# Nanobody design review: mRNA interferase HigB

The target was the bacterial mRNA interferase HigB.

Target sequence: MRIVTHKRIQEFVKKHADAELPLRFRYSTTSKKEWNSLNDIKKDFNSVDYVGNHRFVFSIKGNNYRLIAIISFNAKKVYIRFIGTHAEYDEIQDIQNI

Starting nanobody, numbered sequentially along the chain: QWQLVESGGGLVQAGGSLRLSCTASGFSITRALMGWYRQTAGNEREWVAFIDPAGDTDYADSVKGRFTISRDNAKNTVYLQMNSLKPEDTAVYYCAAALRYGNRDLDYWGQGTPVTVSS

A model of the two together, with the target as the first chain:
């Protein structure tokens, strides 16, 4: 998969240094995979949830962080839309349009 | 217990070289993202280099062309070859690992090995 919005990860880890290693591991894994479905994603990251409108939610470091990505299976692209704490994630009003 | 133990730090003249070692126990380095960080007094830890499970490497811009990360899977050990050392490279160097176990993101840190580069 090609990760189009990698800059969001770099900006987030400046504020949350403890997320750098987990996110780098996930970036490396994702860059080497070709996902065709949610089931393919779950083979690599089993705590992924689909929340509609091509958006997938990943739990990072258990309950500490959430990442929302738009994933195009046809284009083999991942667009990072949101990275935040669990509390910031819970405040999202319209997750399908984030 | 899962641990990382660094070694190979010391005092070296500017322009010199050191090789740091990090031996893992309790897990295989071939299943982890392995890396090196460094920390100077009064500053946050700075990323230096990574090697991923596939063996692909990446480096901070400040060390590209001077530092090389490698591994010996049989010894469960990661190395940082540091060449053309500068006084600005003076820091405590930490070995780090990231892996998944079940559905959990795990990270481990060594105790650190000090490196001093004299002018």
């Amino acid at each position: 998969m090609r990760i189009v919005t990698h800059k969001r990860i770099q900006e987030f880890v400046k504020k949350h240094a403890d997320a750098e290693l987990p996110l780098r591991f996930r970036y490396s894994t994702t860059s080497k995979k070709e996902w065709n479905s949610l089931n393919d994603i779950k083979k690599d990251f089993n705590s992924v949830d689909y929340v509609g409108n091509h958006r997938f939610v990943f739990s990072i470091k258990g309950n500490n962080y959430r990442l929302i990505a738009i994933i195009s299976f046809n284009a083999k692209k991942v667009y990072i839309r949101f990275i935040g704490t669990h509390a910031e994630y819970d405040e999202i009003q319209d997750i399908q349009n984030i | 217990q899962w641990q990382l133990v660094e070694s190979g730090g010391g005092l070296v003249q500017a322009g010199g070289s050191l090789r740091l070692s990090c031996t893992a126990s309790g897990f295989s380095i071939t299943r982890a993202l392995m890396g090196w960080y460094r920390q100077t007094a009064g500053n946050e830890r700075e990323w230096v280099a990574f090697i991923d499970p596939a063996g692909d490497t990446d480096y901070a811009d400040s060390v590209k062309g001077r530092f090389t990360i490698s591994r010996d899977n049989a010894k469960n050990t990661v190395y940082l070859q540091m060449n053309s050392l500068k006084p600005e490279d003076t820091a405590v160097y930490y070995c780090a690992a990231a892996l998944r176990y079940g559905n959990r993101d795990l990270d481990y840190w060594g105790q650190g090995t000090p490196v001093t580069v004299s002018s």

Every structure and effect described here was computed by a predictive model, and none was measured.

## 1. P53M

The P53M edit in CDR2 left predicted affinity about the same and was not kept. Proline had only grazed target F25, whereas methionine packed against it. Elsewhere, binder R100 gained a hydrogen bond to the backbone of target D44, while binder D105 and D107 lost their packing on target K61 and L21, respectively. These gains and losses may have offset each other.

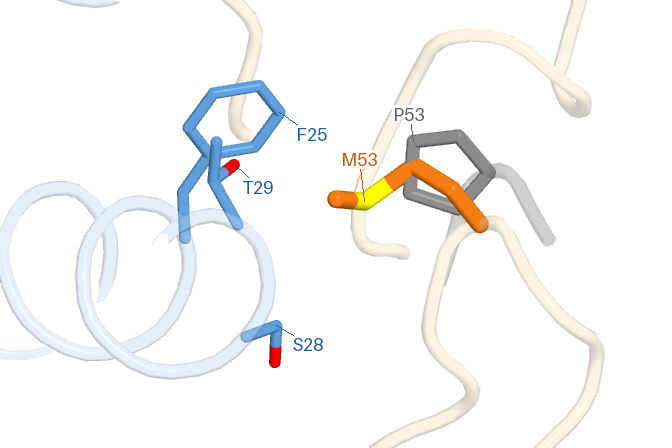
P53M is shown with the old side chain in gray, the new one in orange, and target F25, S28 and T29 in blue. Each close-up shows one of several predicted models, with close polar atoms joined by dashes; the description keeps to bonds found in a majority of the models.

## 2. L33Q

With L33Q in CDR1, the nanobody was far less likely to bind, by the model, and leucine stayed. L33 had rested against target R24 and F25, but the mutant could not be placed reliably on the target. A polar amide was probably a poor substitute for a hydrocarbon beside the phenylalanine ring and the aliphatic stem of the arginine.

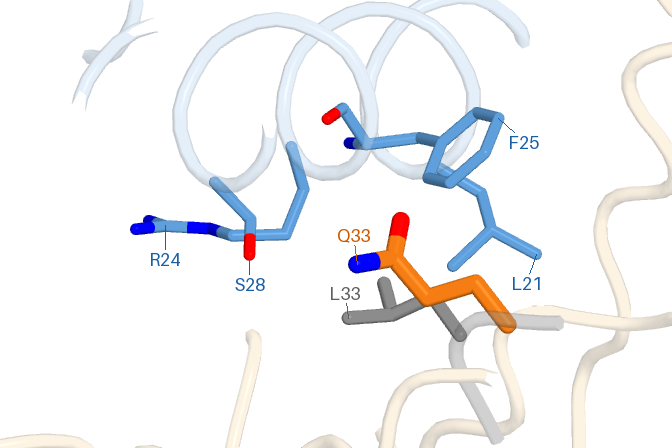
L33Q is shown with target L21, R24, F25 and S28.

## 3. R31G

R31G, also in CDR1, was computed to be roughly neutral and was not adopted. Arginine and glycine alike made only marginal contact with target F25. Removing a long, charged side chain at no evident cost suggested that it had contributed little to the interface.

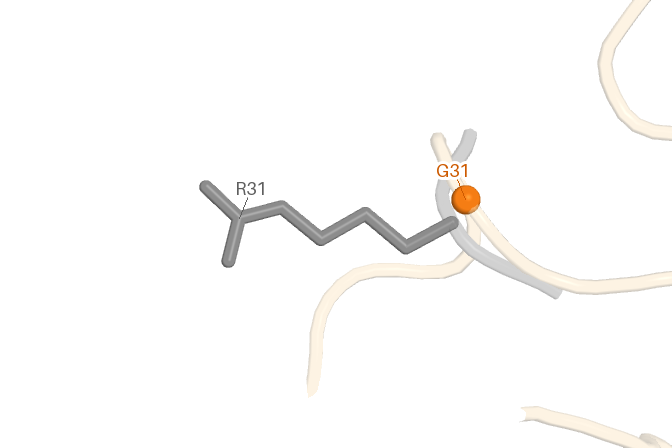
R31G is shown with no target residue near enough to draw.

## 4. R31K

The R31K mutant was level by the score with the best design so far, which remained the starting sequence. Lysine preserved the positive charge and, like arginine, only brushed target F25. Together with the glycine result, this pointed to a tolerant position at the edge of the site.

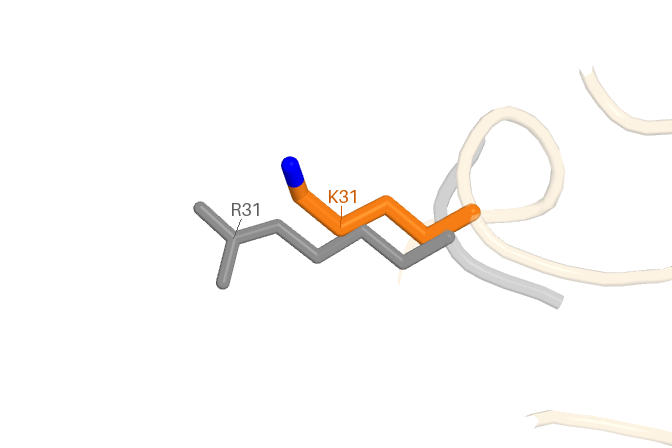
R31K is shown without target residues, since none lay close enough.

## 5. A96W

A96W, at the start of CDR3, gave far lower predicted affinity and was rejected. The alanine methyl group had packed against target L21, a side chain also contacted by binder Y37, F50, A98, D107 and W109. The model found no dependable arrangement for the mutant complex. The likely cause was that a large, rigid indole ring did not fit into this crowded cluster.

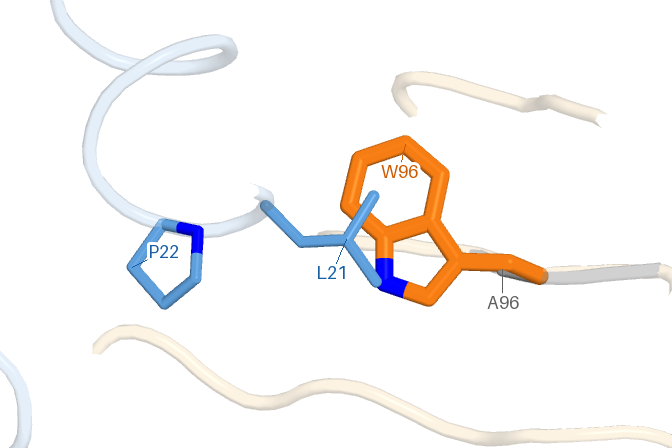
A96W is laid onto the earlier design's pose, beside target L21 and P22.

## 6. L33W

The CDR1 edit L33W was computed to be strongly unfavorable, so leucine was again retained. No trustworthy pose emerged to show what became of the packing against target R24 and F25. Since both glutamine and tryptophan fared badly, the position appeared to need a nonpolar side chain of about leucine's size and shape.

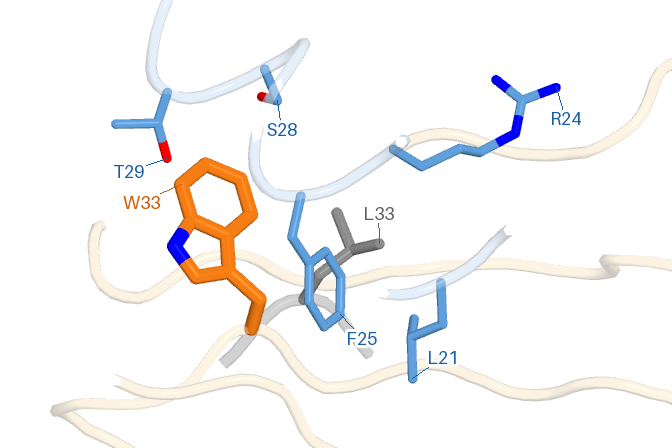
L33W is shown among target L21, R24, F25, S28 and T29.

## 7. A96E

A96E in CDR3 was far inferior by the score and was discarded. Where alanine had offered target L21 a small nonpolar surface, glutamate brought a charge, and the mutant's placement was uncertain. Burying a carboxylate against leucine would strip away its water without supplying a polar partner, which plausibly accounted for the loss.

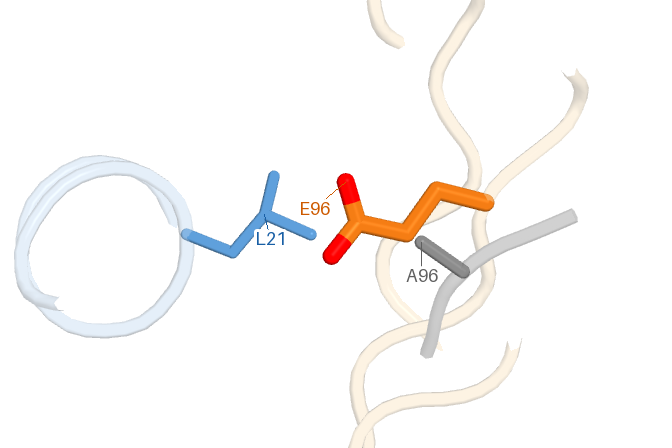
A96E is shown next to target L21.

## 8. D52N

After D52N in CDR2, predicted affinity was lower, and aspartate stayed. D52 had formed a hydrogen bond with target S28 and a salt bridge with target K32. Asparagine has nearly the same shape and can still form hydrogen bonds, so the missing charge was the probable cause. The mutant gave no reliable structure in which to check this.

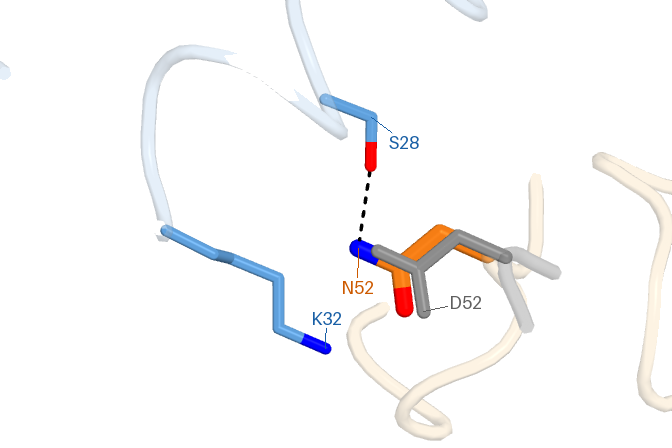
D52N is shown with target S28 and K32.

## 9. D107I

D107I, near the end of CDR3, made the nanobody less likely to bind, by the model, and was not kept. Aspartate had packed on target L21 and formed a salt bridge with target K61. Isoleucine lay against target L21 and P22 but could not pair with the lysine.

Nearby, binder A98 gained contact with target F25, but binder Y37 and A96 lost their packing on target L21, as did binder D105 on target P22. Either the missing salt bridge or this disturbance of the neighbors could have been responsible.

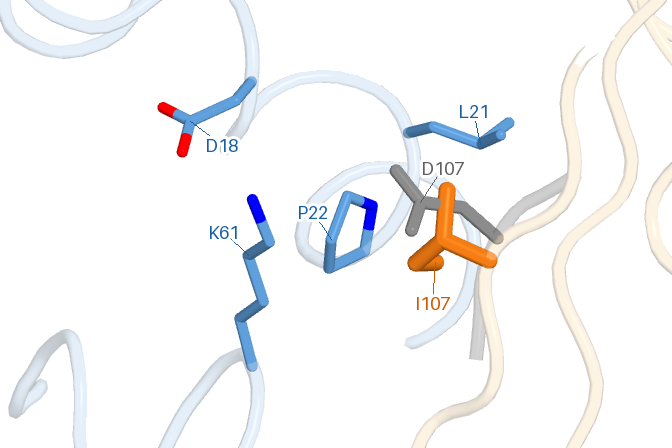
D107I is shown with target D18, L21, P22 and K61.

## 10. N103G

N103G in CDR3 was computed to be favorable, and this mutant became the best design so far. Neither asparagine nor glycine did more than graze target N46. Binder R100 gained a hydrogen bond to the backbone of target D44, and binder D107 lost its salt bridge with target K61.

The same hydrogen bond had appeared with P53M to no net benefit, so the contacts did not clearly explain the gain. A smaller residue may have let the loop settle more comfortably.

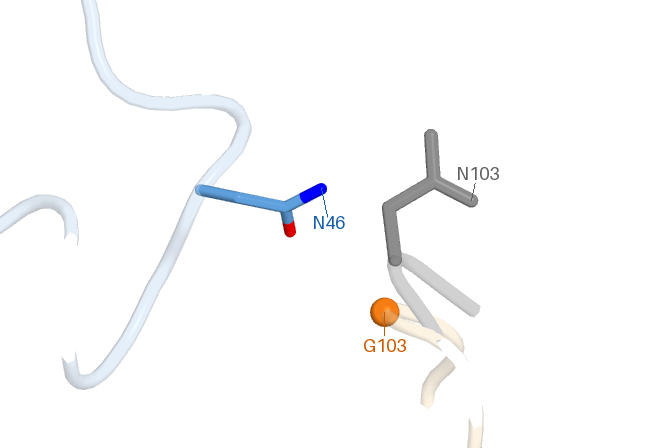
N103G is shown beside target N46.

## 11. D58I

Adding D58I in CDR2 raised predicted affinity, and the edit was carried forward with N103G. Position 58 stayed at the fringe of target R24 before and after, but binder framework residue W47 now packed against that arginine. The benefit may therefore have been indirect, with a nonpolar neighbor helping the tryptophan to sit against the target.

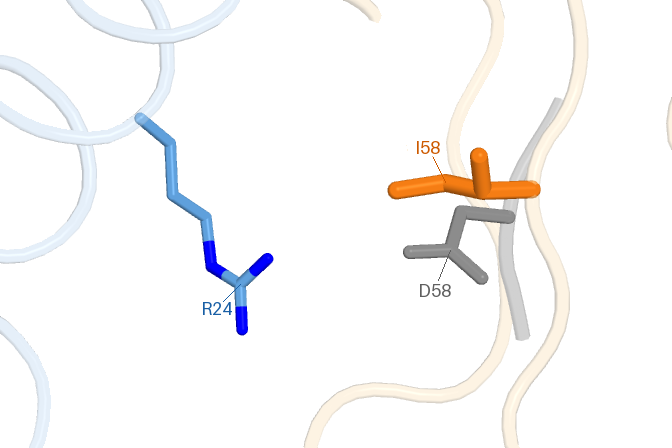
D58I is shown near target R24.

## 12. Y108L

The CDR3 mutant Y108L was inferior by the score to the best design so far and was dropped. Tyrosine had made only slight contact with target L21, and leucine had no consistent contact with the target. Binder D107, which by now packed on target P22, lost that contact. The aromatic ring may have mattered mainly as a support for the adjacent part of the loop.

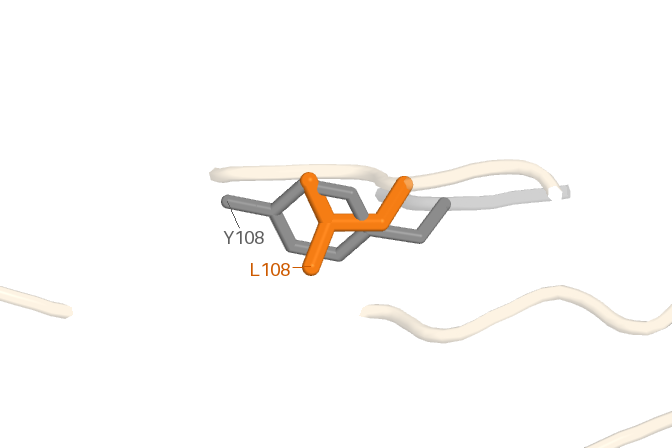
Y108L is shown with no target residue within drawing range.

## 13. R100Y

R100Y in CDR3 made the nanobody far more likely to bind, by the model, and joined N103G and D58I in the best design so far. Arginine had packed on target F25 and F45 and formed hydrogen bonds with target N46 and the D44 backbone. It had also held a positive charge close to target R26.

Tyrosine kept the packing on target F25 and F45 and extended it to R26 and D44. It retained a hydrogen bond to N46 and exchanged the D44 backbone bond for bonds to the backbones of target N46 and S47. The gain probably combined relief of charge repulsion with the fit of an aromatic ring bearing a polar tip.

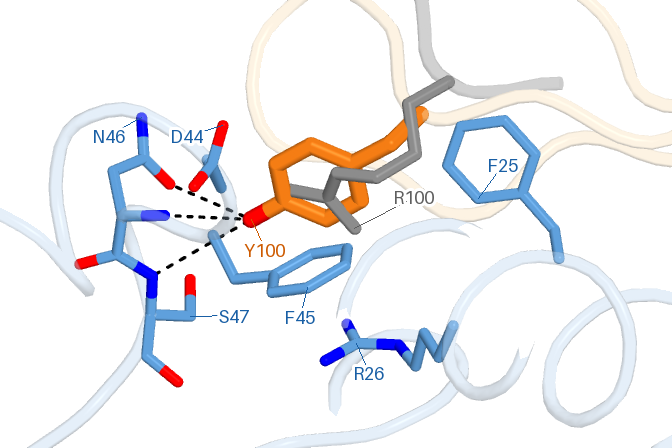
R100Y is shown with target F25, R26, D44, F45, N46 and S47.

## 14. D107V

Predicted affinity with D107V in CDR3 was essentially unchanged, and aspartate was retained. Both residues packed against target L21 and P22. Unlike the earlier isoleucine edit, this one removed no salt bridge, because the pairing with target K61 had already gone. That difference in background, or valine's smaller size, could explain the milder outcome.

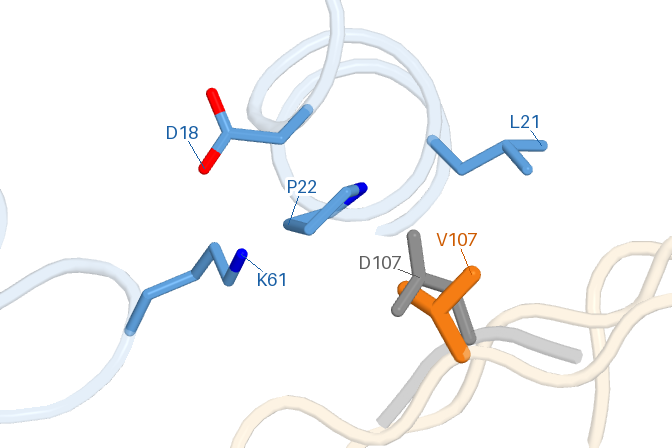
D107V is shown among target D18, L21, P22 and K61.

## 15. D107T

D107T was on a par with the best design so far by the score and was not taken up. Threonine preserved the packing on target L21 and P22, although binder D56 stopped packing against target K32. In this background, position 107 seemed to accept a compact side chain whether it was charged, polar or nonpolar.

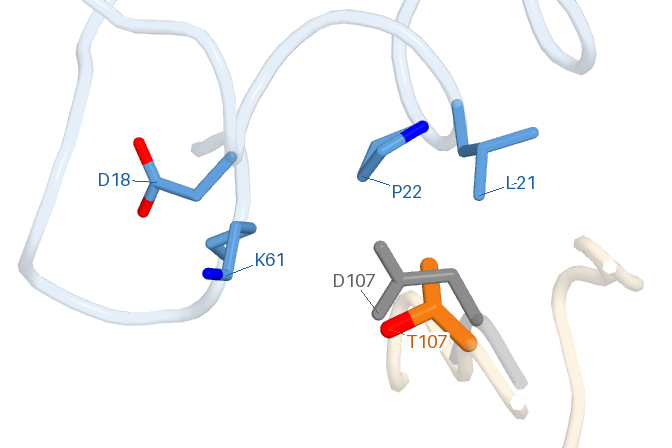
D107T is shown beside target D18, L21, P22 and K61.

## 16. G103S

The CDR3 edit G103S was computed to make little difference, so glycine stayed. Glycine had only skirted target N46 and S47, while serine formed a hydrogen bond with N46. Such a bond may gain little when it merely replaces one to water. The result also suggested that the benefit of N103G came from small size more than from glycine's unusual flexibility.

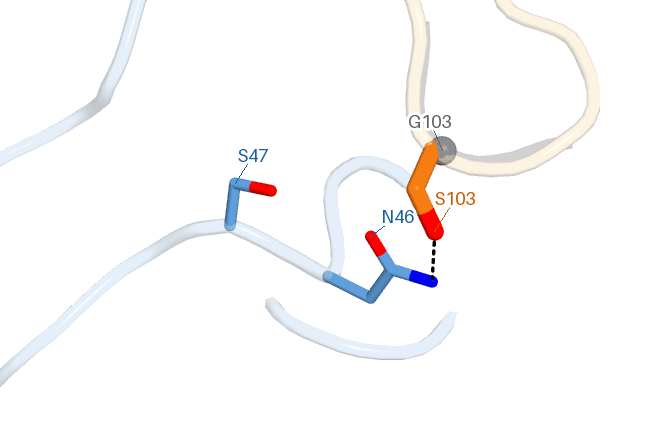
G103S is shown with target N46 and S47.

## 17. D105E

D105E in CDR3 lowered predicted affinity sharply and was rejected. Glutamate kept aspartate's packing on target P22 and K61, its salt bridge with R26 and its hydrogen bond to the K61 backbone. It also reached target I60, and the backbone of binder G103 gained a hydrogen bond to target S47.

However, binder Y37 and A96 lost their packing on target L21, and binder Y100 lost its packing on target R26. The extra methylene may have preserved the local interactions only by pushing more valuable parts of the interface out of position.

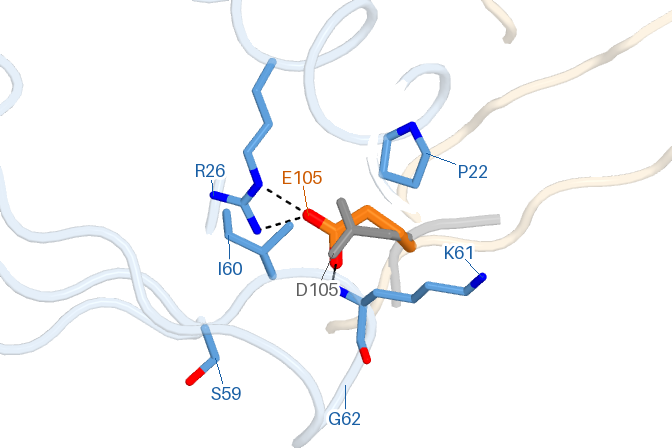
D105E is shown with target P22, R26, S59, I60, K61 and G62.

## 18. Y100Q

The Y100Q mutant was less likely to bind, by the model, and tyrosine remained in CDR3. Glutamine still packed on target F25 and F45, but lacked tyrosine's contacts with R26 and D44 and its hydrogen bonds to N46 and S47. Because glutamine is also uncharged, tyrosine's advantage appeared to involve more than removal of the repulsion with target R26.

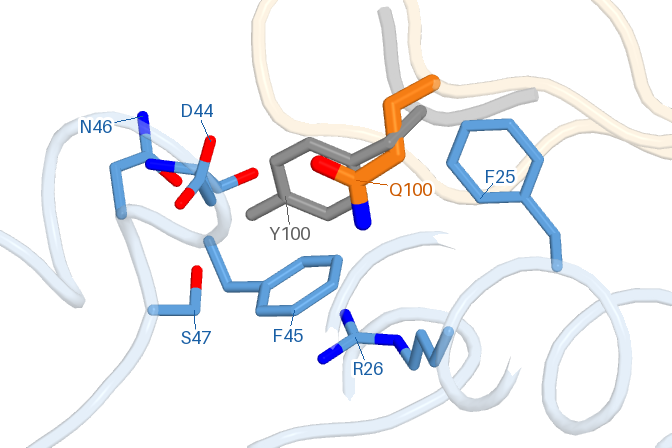
Y100Q is shown among target F25, R26, D44, F45, N46 and S47.

## 19. A96I

With A96I in CDR3, the nanobody was about as likely to bind, by the model, and alanine was kept. Isoleucine packed on target L21 as alanine had, while binder W47 and D107 lost their packing on target R24 and P22, respectively. Set against the tryptophan and glutamate mutants, this suggested room for a larger aliphatic group, though no benefit from it.

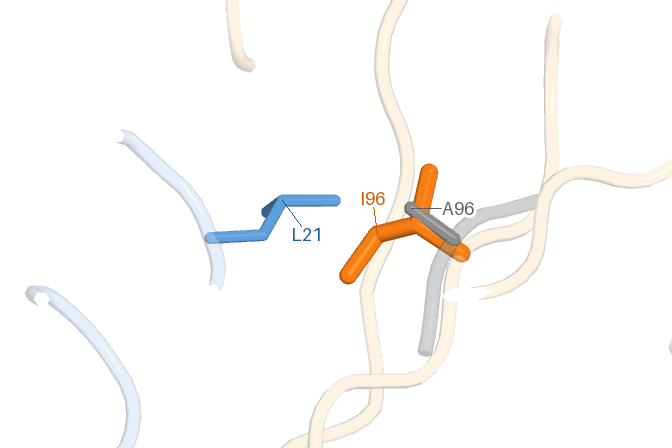
A96I is shown against target L21.

## The final design and what the target favors

The best design overall carried D58I, R100Y and N103G. Its predicted affinity was far higher than that of the starting nanobody, and its interface was modelled with confidence.

Final sequence: QWQLVESGGGLVQAGGSLRLSCTASGFSITRALMGWYRQTAGNEREWVAFIDPAGDTIYADSVKGRFTISRDNAKNTVYLQMNSLKPEDTAVYYCAAALYYGGRDLDYWGQGTPVTVSS

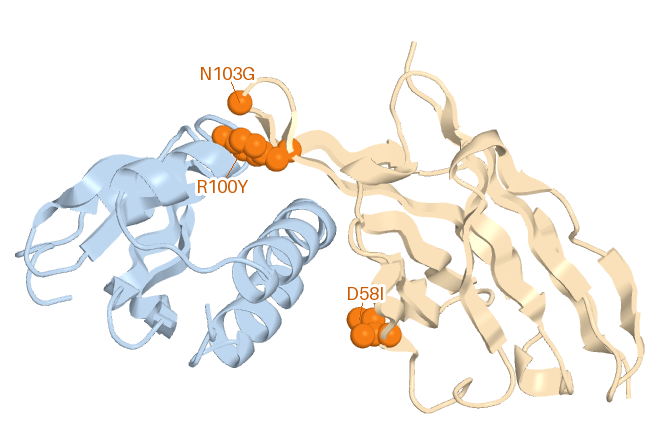
The final complex is shown with the target in pale blue, the binder in pale orange, and the side chains changed from the start as orange spheres.

The predictions favored a closely fitted, largely nonpolar surface against the target helix bearing L21, R24 and F25. Binder Y37, F50, A96, A98, D107 and W109 gathered around target L21, with Y37 also forming a hydrogen bond to target E20. Binder L33, W47 and F50 covered target R24, and L33 also met F25. Leucine was the best residue tried at binder position 33, and either alanine or isoleucine suited position 96.

Around this core, the model favored aspartate at binder position 52, which joined D56 in pairing with target K32, and at 105, opposite target R26. At binder position 100 it preferred tyrosine, which packed on target F25, R26, D44 and F45 while bonding to N46 and S47. It also favored isoleucine over aspartate at binder position 58, glycine or serine at 103, and tyrosine over leucine at 108. Positions 31 and 53 tolerated the edits tried, and 107 accepted valine or threonine in the final background.

The predictions argued against glutamine or tryptophan at binder position 33, a negative charge or a bulky ring at 96, loss of the charge at 52, and arginine or glutamine at 100. Isoleucine at 107 was unfavorable in the starting background, and even a slightly longer acid at 105 was strongly so. Both of those edits added local contacts while loosening the packing around target L21, which the predictions favored keeping intact.